Side-chain replacements in a minibinder against an Enterobacteriaceae tail fiber assembly protein

Target, the tail fiber assembly protein: MNNAAAVLDQNGIAITAGDITVYNYDAENREYLSATVEYLAYGVGIPAHSCIDAPPEKRPGFAVCRDTDQNIWKYVPDHRGETVYSTENGNAVQITQPGDYPPDTTVKQPATIYDVWDGETWVTDAGRQHAAELEAAGAHPESIPRPSSQPRINSPRKSGNLFAG

Starting minibinder, 76 residues: MSSYEVLKKEKRKISDNIEVEIEYILQNGTDKVQVSVFAKKKGSKEPDVMYVGMTKEENADKFAENLVKLAKKELQ

Folding the sequences together gives this model.
Amino acid sequence: MNNAAAVLDQNGIAITAGDITVYNYDAENREYLSATVEYLAYGVGIPAHSCIDAPPEKRPGFAVCRDTDQNIWKYVPDHRGETVYSTENGNAVQITQPGDYPPDTTVKQPATIYDVWDGETWVTDAGRQHAAELEAAGAHPESIPRPSSQPRINSPRKSGNLFAG
Amino acid sequence: MSSYEVLKKEKRKISDNIEVEIEYILQNGTDKVQVSVFAKKKGSKEPDVMYVGMTKEENADKFAENLVKLAKKELQ
């Protein structure tokens, strides 16, 4: 099909109907997605979340995103595929969006579930770890035999994760 | 043969607390130049803002100045 090129006014509205290449970006994270050819009738604007500026070349380690306030492209750090850990609870956090590392996360993995973040590193709460190790071994020095084990906390179906951040 | 050629790179201190690096890259075989502005606050290890866009070579300096203004506004 042989269509003439669209001509747009300063507001992106077609004043001559025709085809135009637009560059689409994600509605939420504004990452560049694709180029498409759109037919615009007279008085019709380009699609939402698109622009007529071609994106720049990709750079390793970066995503290309449309700036929220300015009508320009930018490079945004891209850490997707990396695993980091919440400094609040030690849980692994997957990075699924472009951008800086999530706040309150670290690349350092806690050694135990009893580790607490001190602002620079994980520090094990030795008292809780020791108590848990004694319980697992079934020994209590000077104590009567250990009482029956408590039911596992994972019995409730609604919310049983004591370490949720 | 490369599909692009670096025309120039510039470094500026635009205030006591903000530095920028500007990169001009020609798309070979065209009159199109990619202009990138990497701006950072003093003490930052990496750029805080990296604005980029394509323009005609004749407009590249003007476009770069606009990106520098936007970067300065963002970081102040």

The site comprises the target strand around W73, K74 and Y75, together with F62 and nearby loops. Binder strand 4 pairs with that strand through backbone hydrogen bonds, M50 to target Y75 and V52 to target W73, while the binder helix rests against target Q70 and I72. All structures, and all judgments of how a replacement affects binding, are computed rather than measured.

In the first step, the M50L form is predicted to perform far worse than the running best, here the starting design. Binder M50 lies against target F62 and Y75, whereas the leucine variant cannot be placed reliably. Both residues are hydrophobic, which suggests that shape matters here.

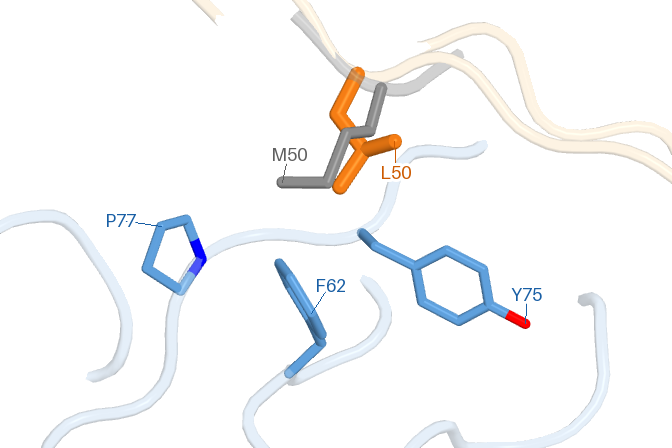
M50L beside target F62, Y75 and P77, with the old side chain gray, the new one orange and target residues blue. Only one of the repeated predictions is pictured each time, with dashes for its possible hydrogen bonds; the text goes by what most predictions agree on, which may be fewer bonds.

For the F38L+L67R variant, predicted affinity falls sharply. Binder F38 only grazes target R59 and Y75, while L67 rests on target I72; the variant has no dependable binding mode. A charge beside isoleucine may be unfavorable, but neither replacement is tested alone.

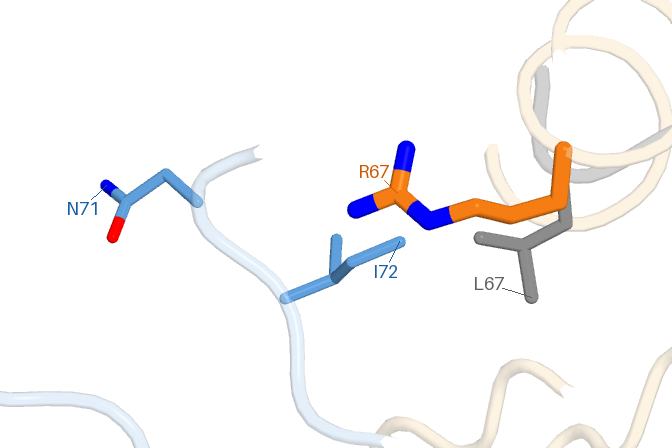
L67R overlaid on the earlier pose, near target N71 and I72.

Modelled binding strength for Q34R seems far higher than for the running best. The glutamine touches target P56 and hydrogen-bonds to target Y75 and the E57 backbone; arginine instead bonds to the backbone of target A54. The binder shifts, losing its E23 salt bridge to target R59 and its V52 packing against target W73 and K74. Arginine's reach may permit a better seating, though the contacts alone do not explain so large a gain. Q34R is carried forward.

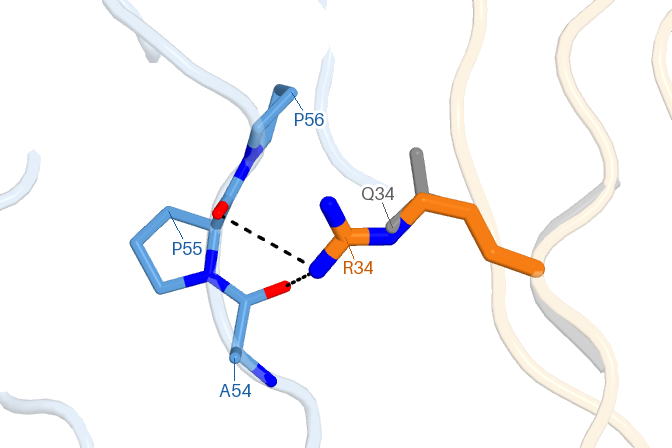
Q34R near target A54, P55 and P56, with the old binder overlaid on the new pose.

The computed effect of V52A on binding is negative. Alanine keeps both the contact with target P56 and the backbone bond to target W73, but probably fills the space less well than valine.

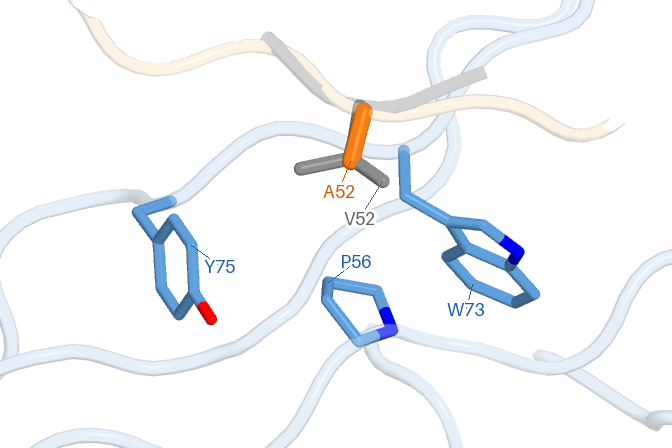
V52A beside target P56, W73 and Y75.

Should F63W be adopted, the target is expected to be held more weakly. Either ring at this helix position meets target I72, so the contacts give no clear reason; the larger indole may fit less comfortably.

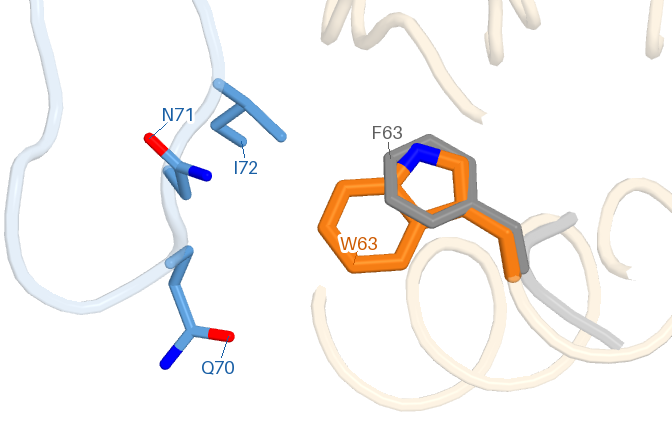
F63W beside target Q70, N71 and I72.

R34M greatly weakens predicted affinity. Methionine is long but uncharged and cannot donate arginine's hydrogen bond to the backbone of target A54. No reliable complex emerges, suggesting that this strand 3 position needs polarity as well as length.

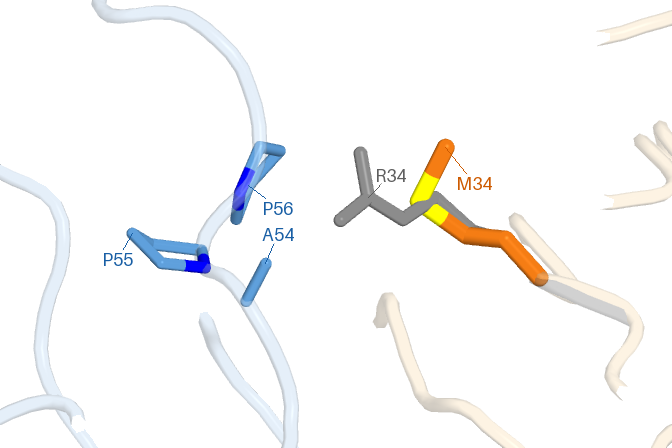
R34M overlaid on the earlier pose, near target A54, P55 and P56.

The V52K+E74R form performs far worse than the running best in the prediction. Binder V52 sits against target P56 and E74 lies at the edge of contact with target K74; the variant finds no settled position. Burying lysine at the paired strands could be costly, as could arginine near a target lysine, and this step cannot separate the two.

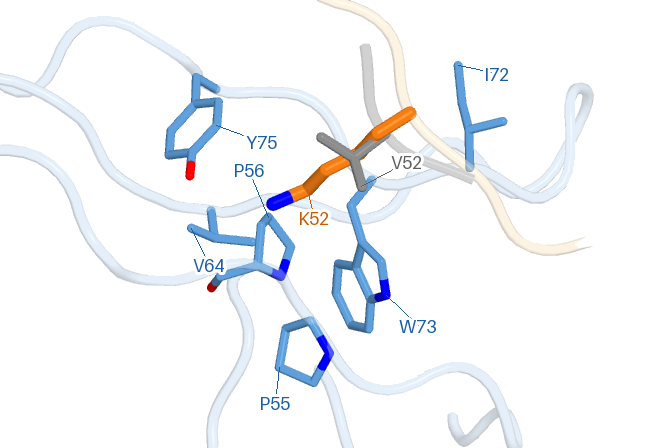
V52K overlaid on the earlier pose, among target residues including P56, W73 and Y75.

For E74K, computed affinity drops steeply. The new helix lysine forms a salt bridge with target D100, where glutamate had only slight contact with target K74. Reversing the charge near that target lysine may cost more than the new pair returns.

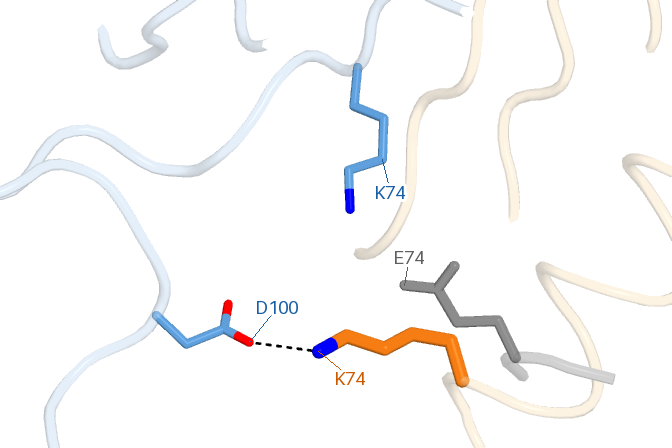
E74K with target K74 and D100.

Predicted binding strength for M50I+L67A is higher than for the running best. Isoleucine keeps methionine's contacts with target R59, F62 and Y75, including the backbone bond, while alanine largely withdraws from target I72. The binder shifts: P47, V49 and V52 gain packing against target F62, K74 and Y75, respectively, and R34 loses its bond to target A54. A β-branched residue may steady strand 4 and a smaller helix residue may let it settle, but this step isolates neither. Both are carried forward.

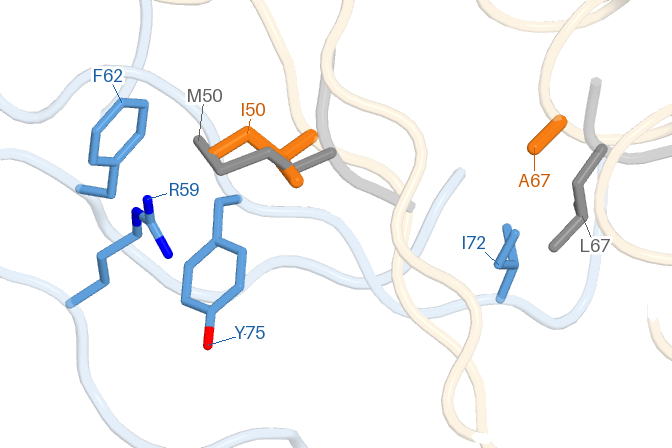
M50I+L67A with target R59, F62, I72 and Y75.

The modelled effect of the reversion I50M is strongly negative. Without isoleucine against target R59, F62 and Y75, the binder's placement becomes uncertain. Methionine was accommodated alongside binder L67, so the two positions appear to depend on each other.

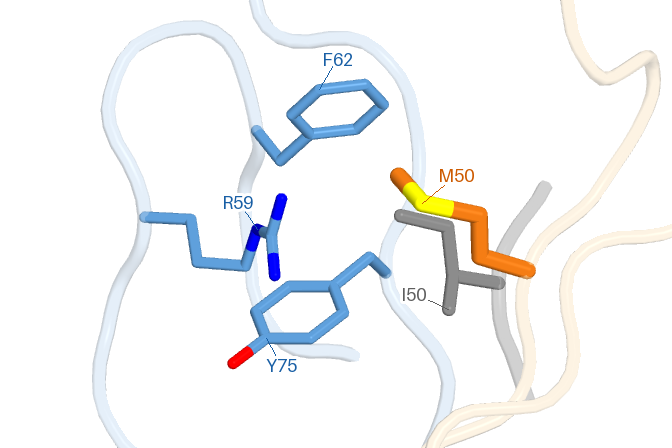
I50M beside target R59, F62 and Y75.

With I50M+V52A, the target is expected to be held far more weakly. Both residues that pair with the target strand change, and no trustworthy pose remains. This agrees with the losses predicted for each replacement separately.

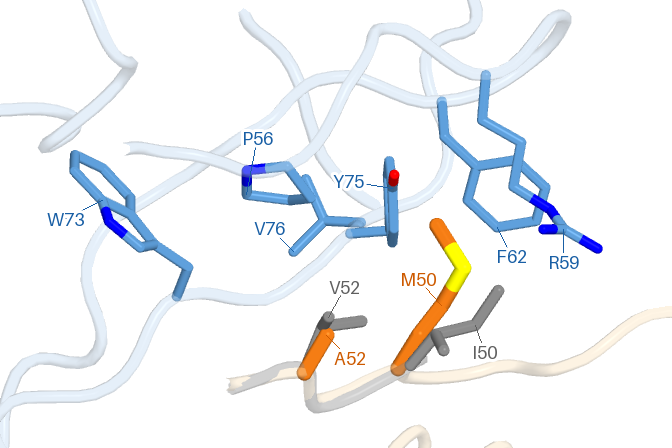
I50M+V52A overlaid on the earlier pose, near target residues including P56, F62, W73 and Y75.

D48E+Y51F markedly weakens computed affinity. Binder D48 only brushes target P77, whereas Y51 lies across target I72 and K74; the variant does not dock convincingly. The tyrosine hydroxyl may matter, although the longer acid could also contribute.

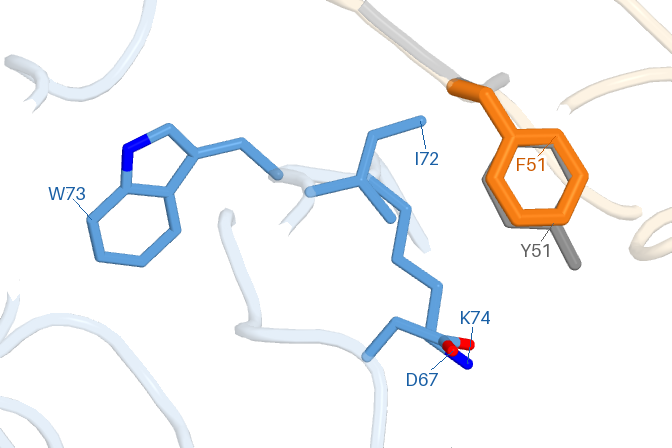
Y51F overlaid on the earlier pose, near target D67, I72, W73 and K74.

The Y51L+N66T form is predicted to perform far worse than the running best. It removes the ring lying on target I72 and K74 and alters a helix residue that scarcely reaches target Q70, leaving no reliable complex. Either the lost flat surface or threonine's poor fit to helices could be responsible.

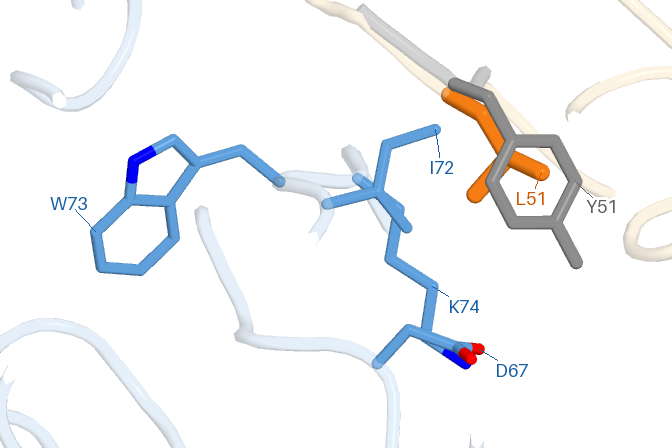
Y51L overlaid on the earlier pose, near target D67, I72, W73 and K74.

For K9R+V49P, predicted affinity falls sharply. Neither residue at binder position 9 makes lasting contact with the target. Position 49 trades target K74 for R59 and Y75, while binder P47 loses target F62 and binder I50 loses target R59 and F62. Proline, with its constrained backbone and no amide hydrogen, probably distorts strand 4.

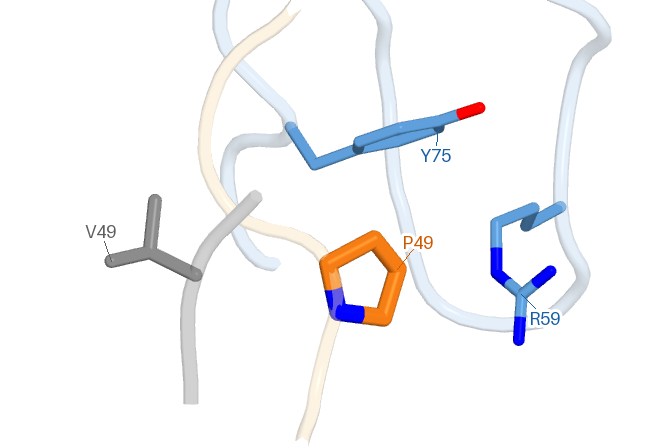
V49P from the double replacement, near target R59 and Y75, with the old binder overlaid on the new pose.

Modelled binding strength for V49P alone seems far lower than for the running best. The same contacts are exchanged and lost, so proline suffices to cause the disruption without K9R.

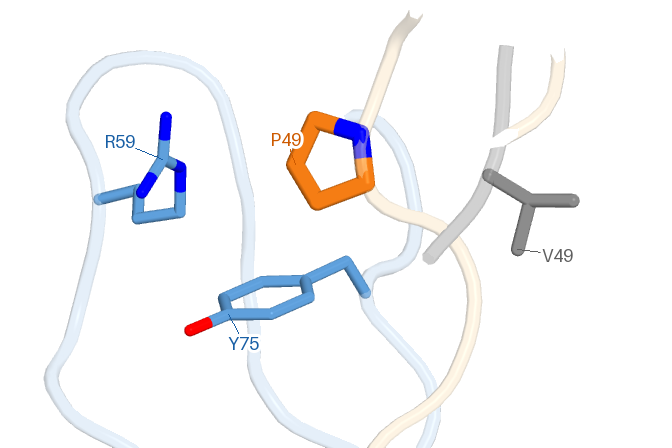
V49P near target R59 and Y75, with the old binder overlaid on the new pose.

The computed effect of F63Y is strongly negative. Contact with target I72 persists and does not explain the loss. Together with F63W, this suggests little tolerance for a larger or more polar ring.

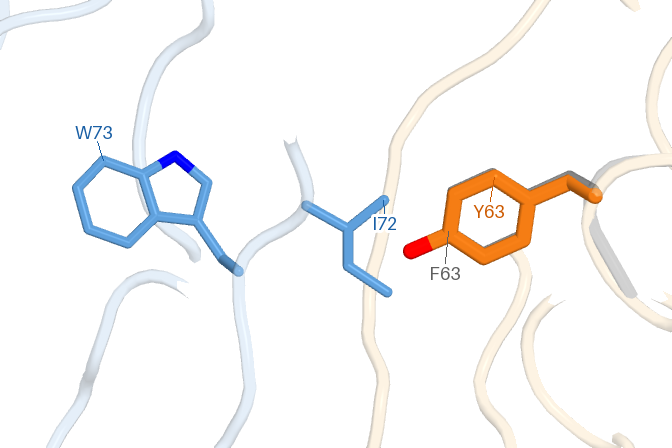
F63Y beside target I72 and W73.

Should L70M be adopted, the predicted hold on the target is much weaker. Methionine retains leucine's contacts with target Q70 and I72 and also reaches target D67. The added contact may be a poor trade, placing a flexible, nonpolar chain against an acid.

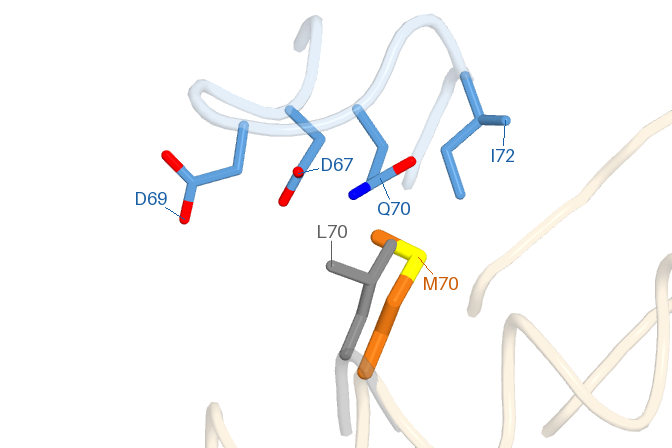
L70M among target D67, D69, Q70 and I72.

D48E+V52A greatly lowers predicted affinity. Glutamate gives up the slight contact with target P77, while alanine keeps valine's partners. The binder shifts, bringing R34 onto target P56 but parting P47, V49 and I50 from target F62, K74 and R59, respectively. V52A was unfavorable on an earlier design and may contribute, but the share of D48E is unknown.

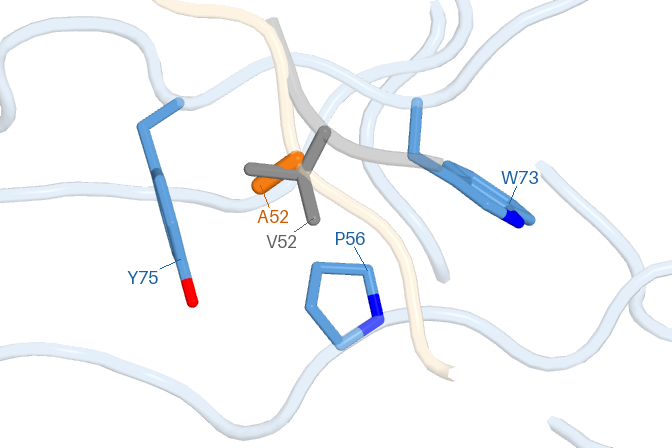
V52A beside target P56, W73 and Y75.

The best design overall is Q34R+M50I+L67A, with a confidently modelled interface and predicted binding far better than at the start: MSSYEVLKKEKRKISDNIEVEIEYILQNGTDKVRVSVFAKKKGSKEPDVIYVGMTKEENADKFAENAVKLAKKELQ

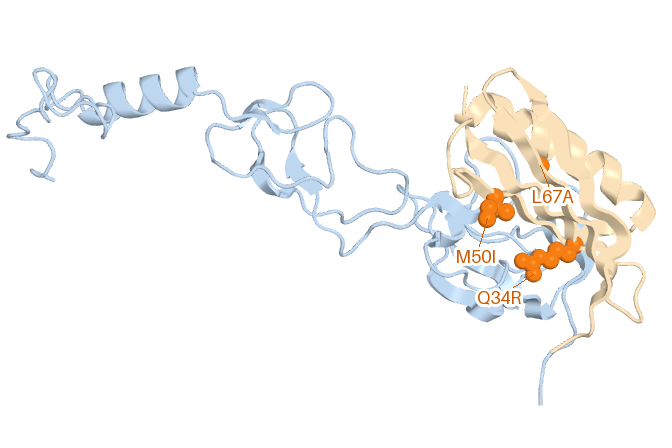
The final complex, with the target pale blue, the binder pale orange and side chains that differ from the start as orange spheres.

The predictions favor a binder whose strand 4 pairs with target W73 and Y75 and carries β-branched hydrophobic residues: V49 against target K74, I50 against target R59, F62 and Y75, and V52 against target P56 and Y75. Binder Y51 covers target I72 and K74, though it was only changed in combinations. At binder position 34, arginine is favored over glutamine or methionine, and in the final model it forms a salt bridge with target E57.

On the helix, the predictions favor F63 and L70 around target I72, alanine at 67 when accompanied by I50, and an acid at 74. Binder E74 pairs with target K74 despite lying near target D67, and binder K73 pairs with target D69. They disfavor proline at binder position 49, a smaller residue at 52, methionine at 50 alongside A67, larger rings at 63, methionine at 70 and a positive charge at 74, even where the replacement adds a contact.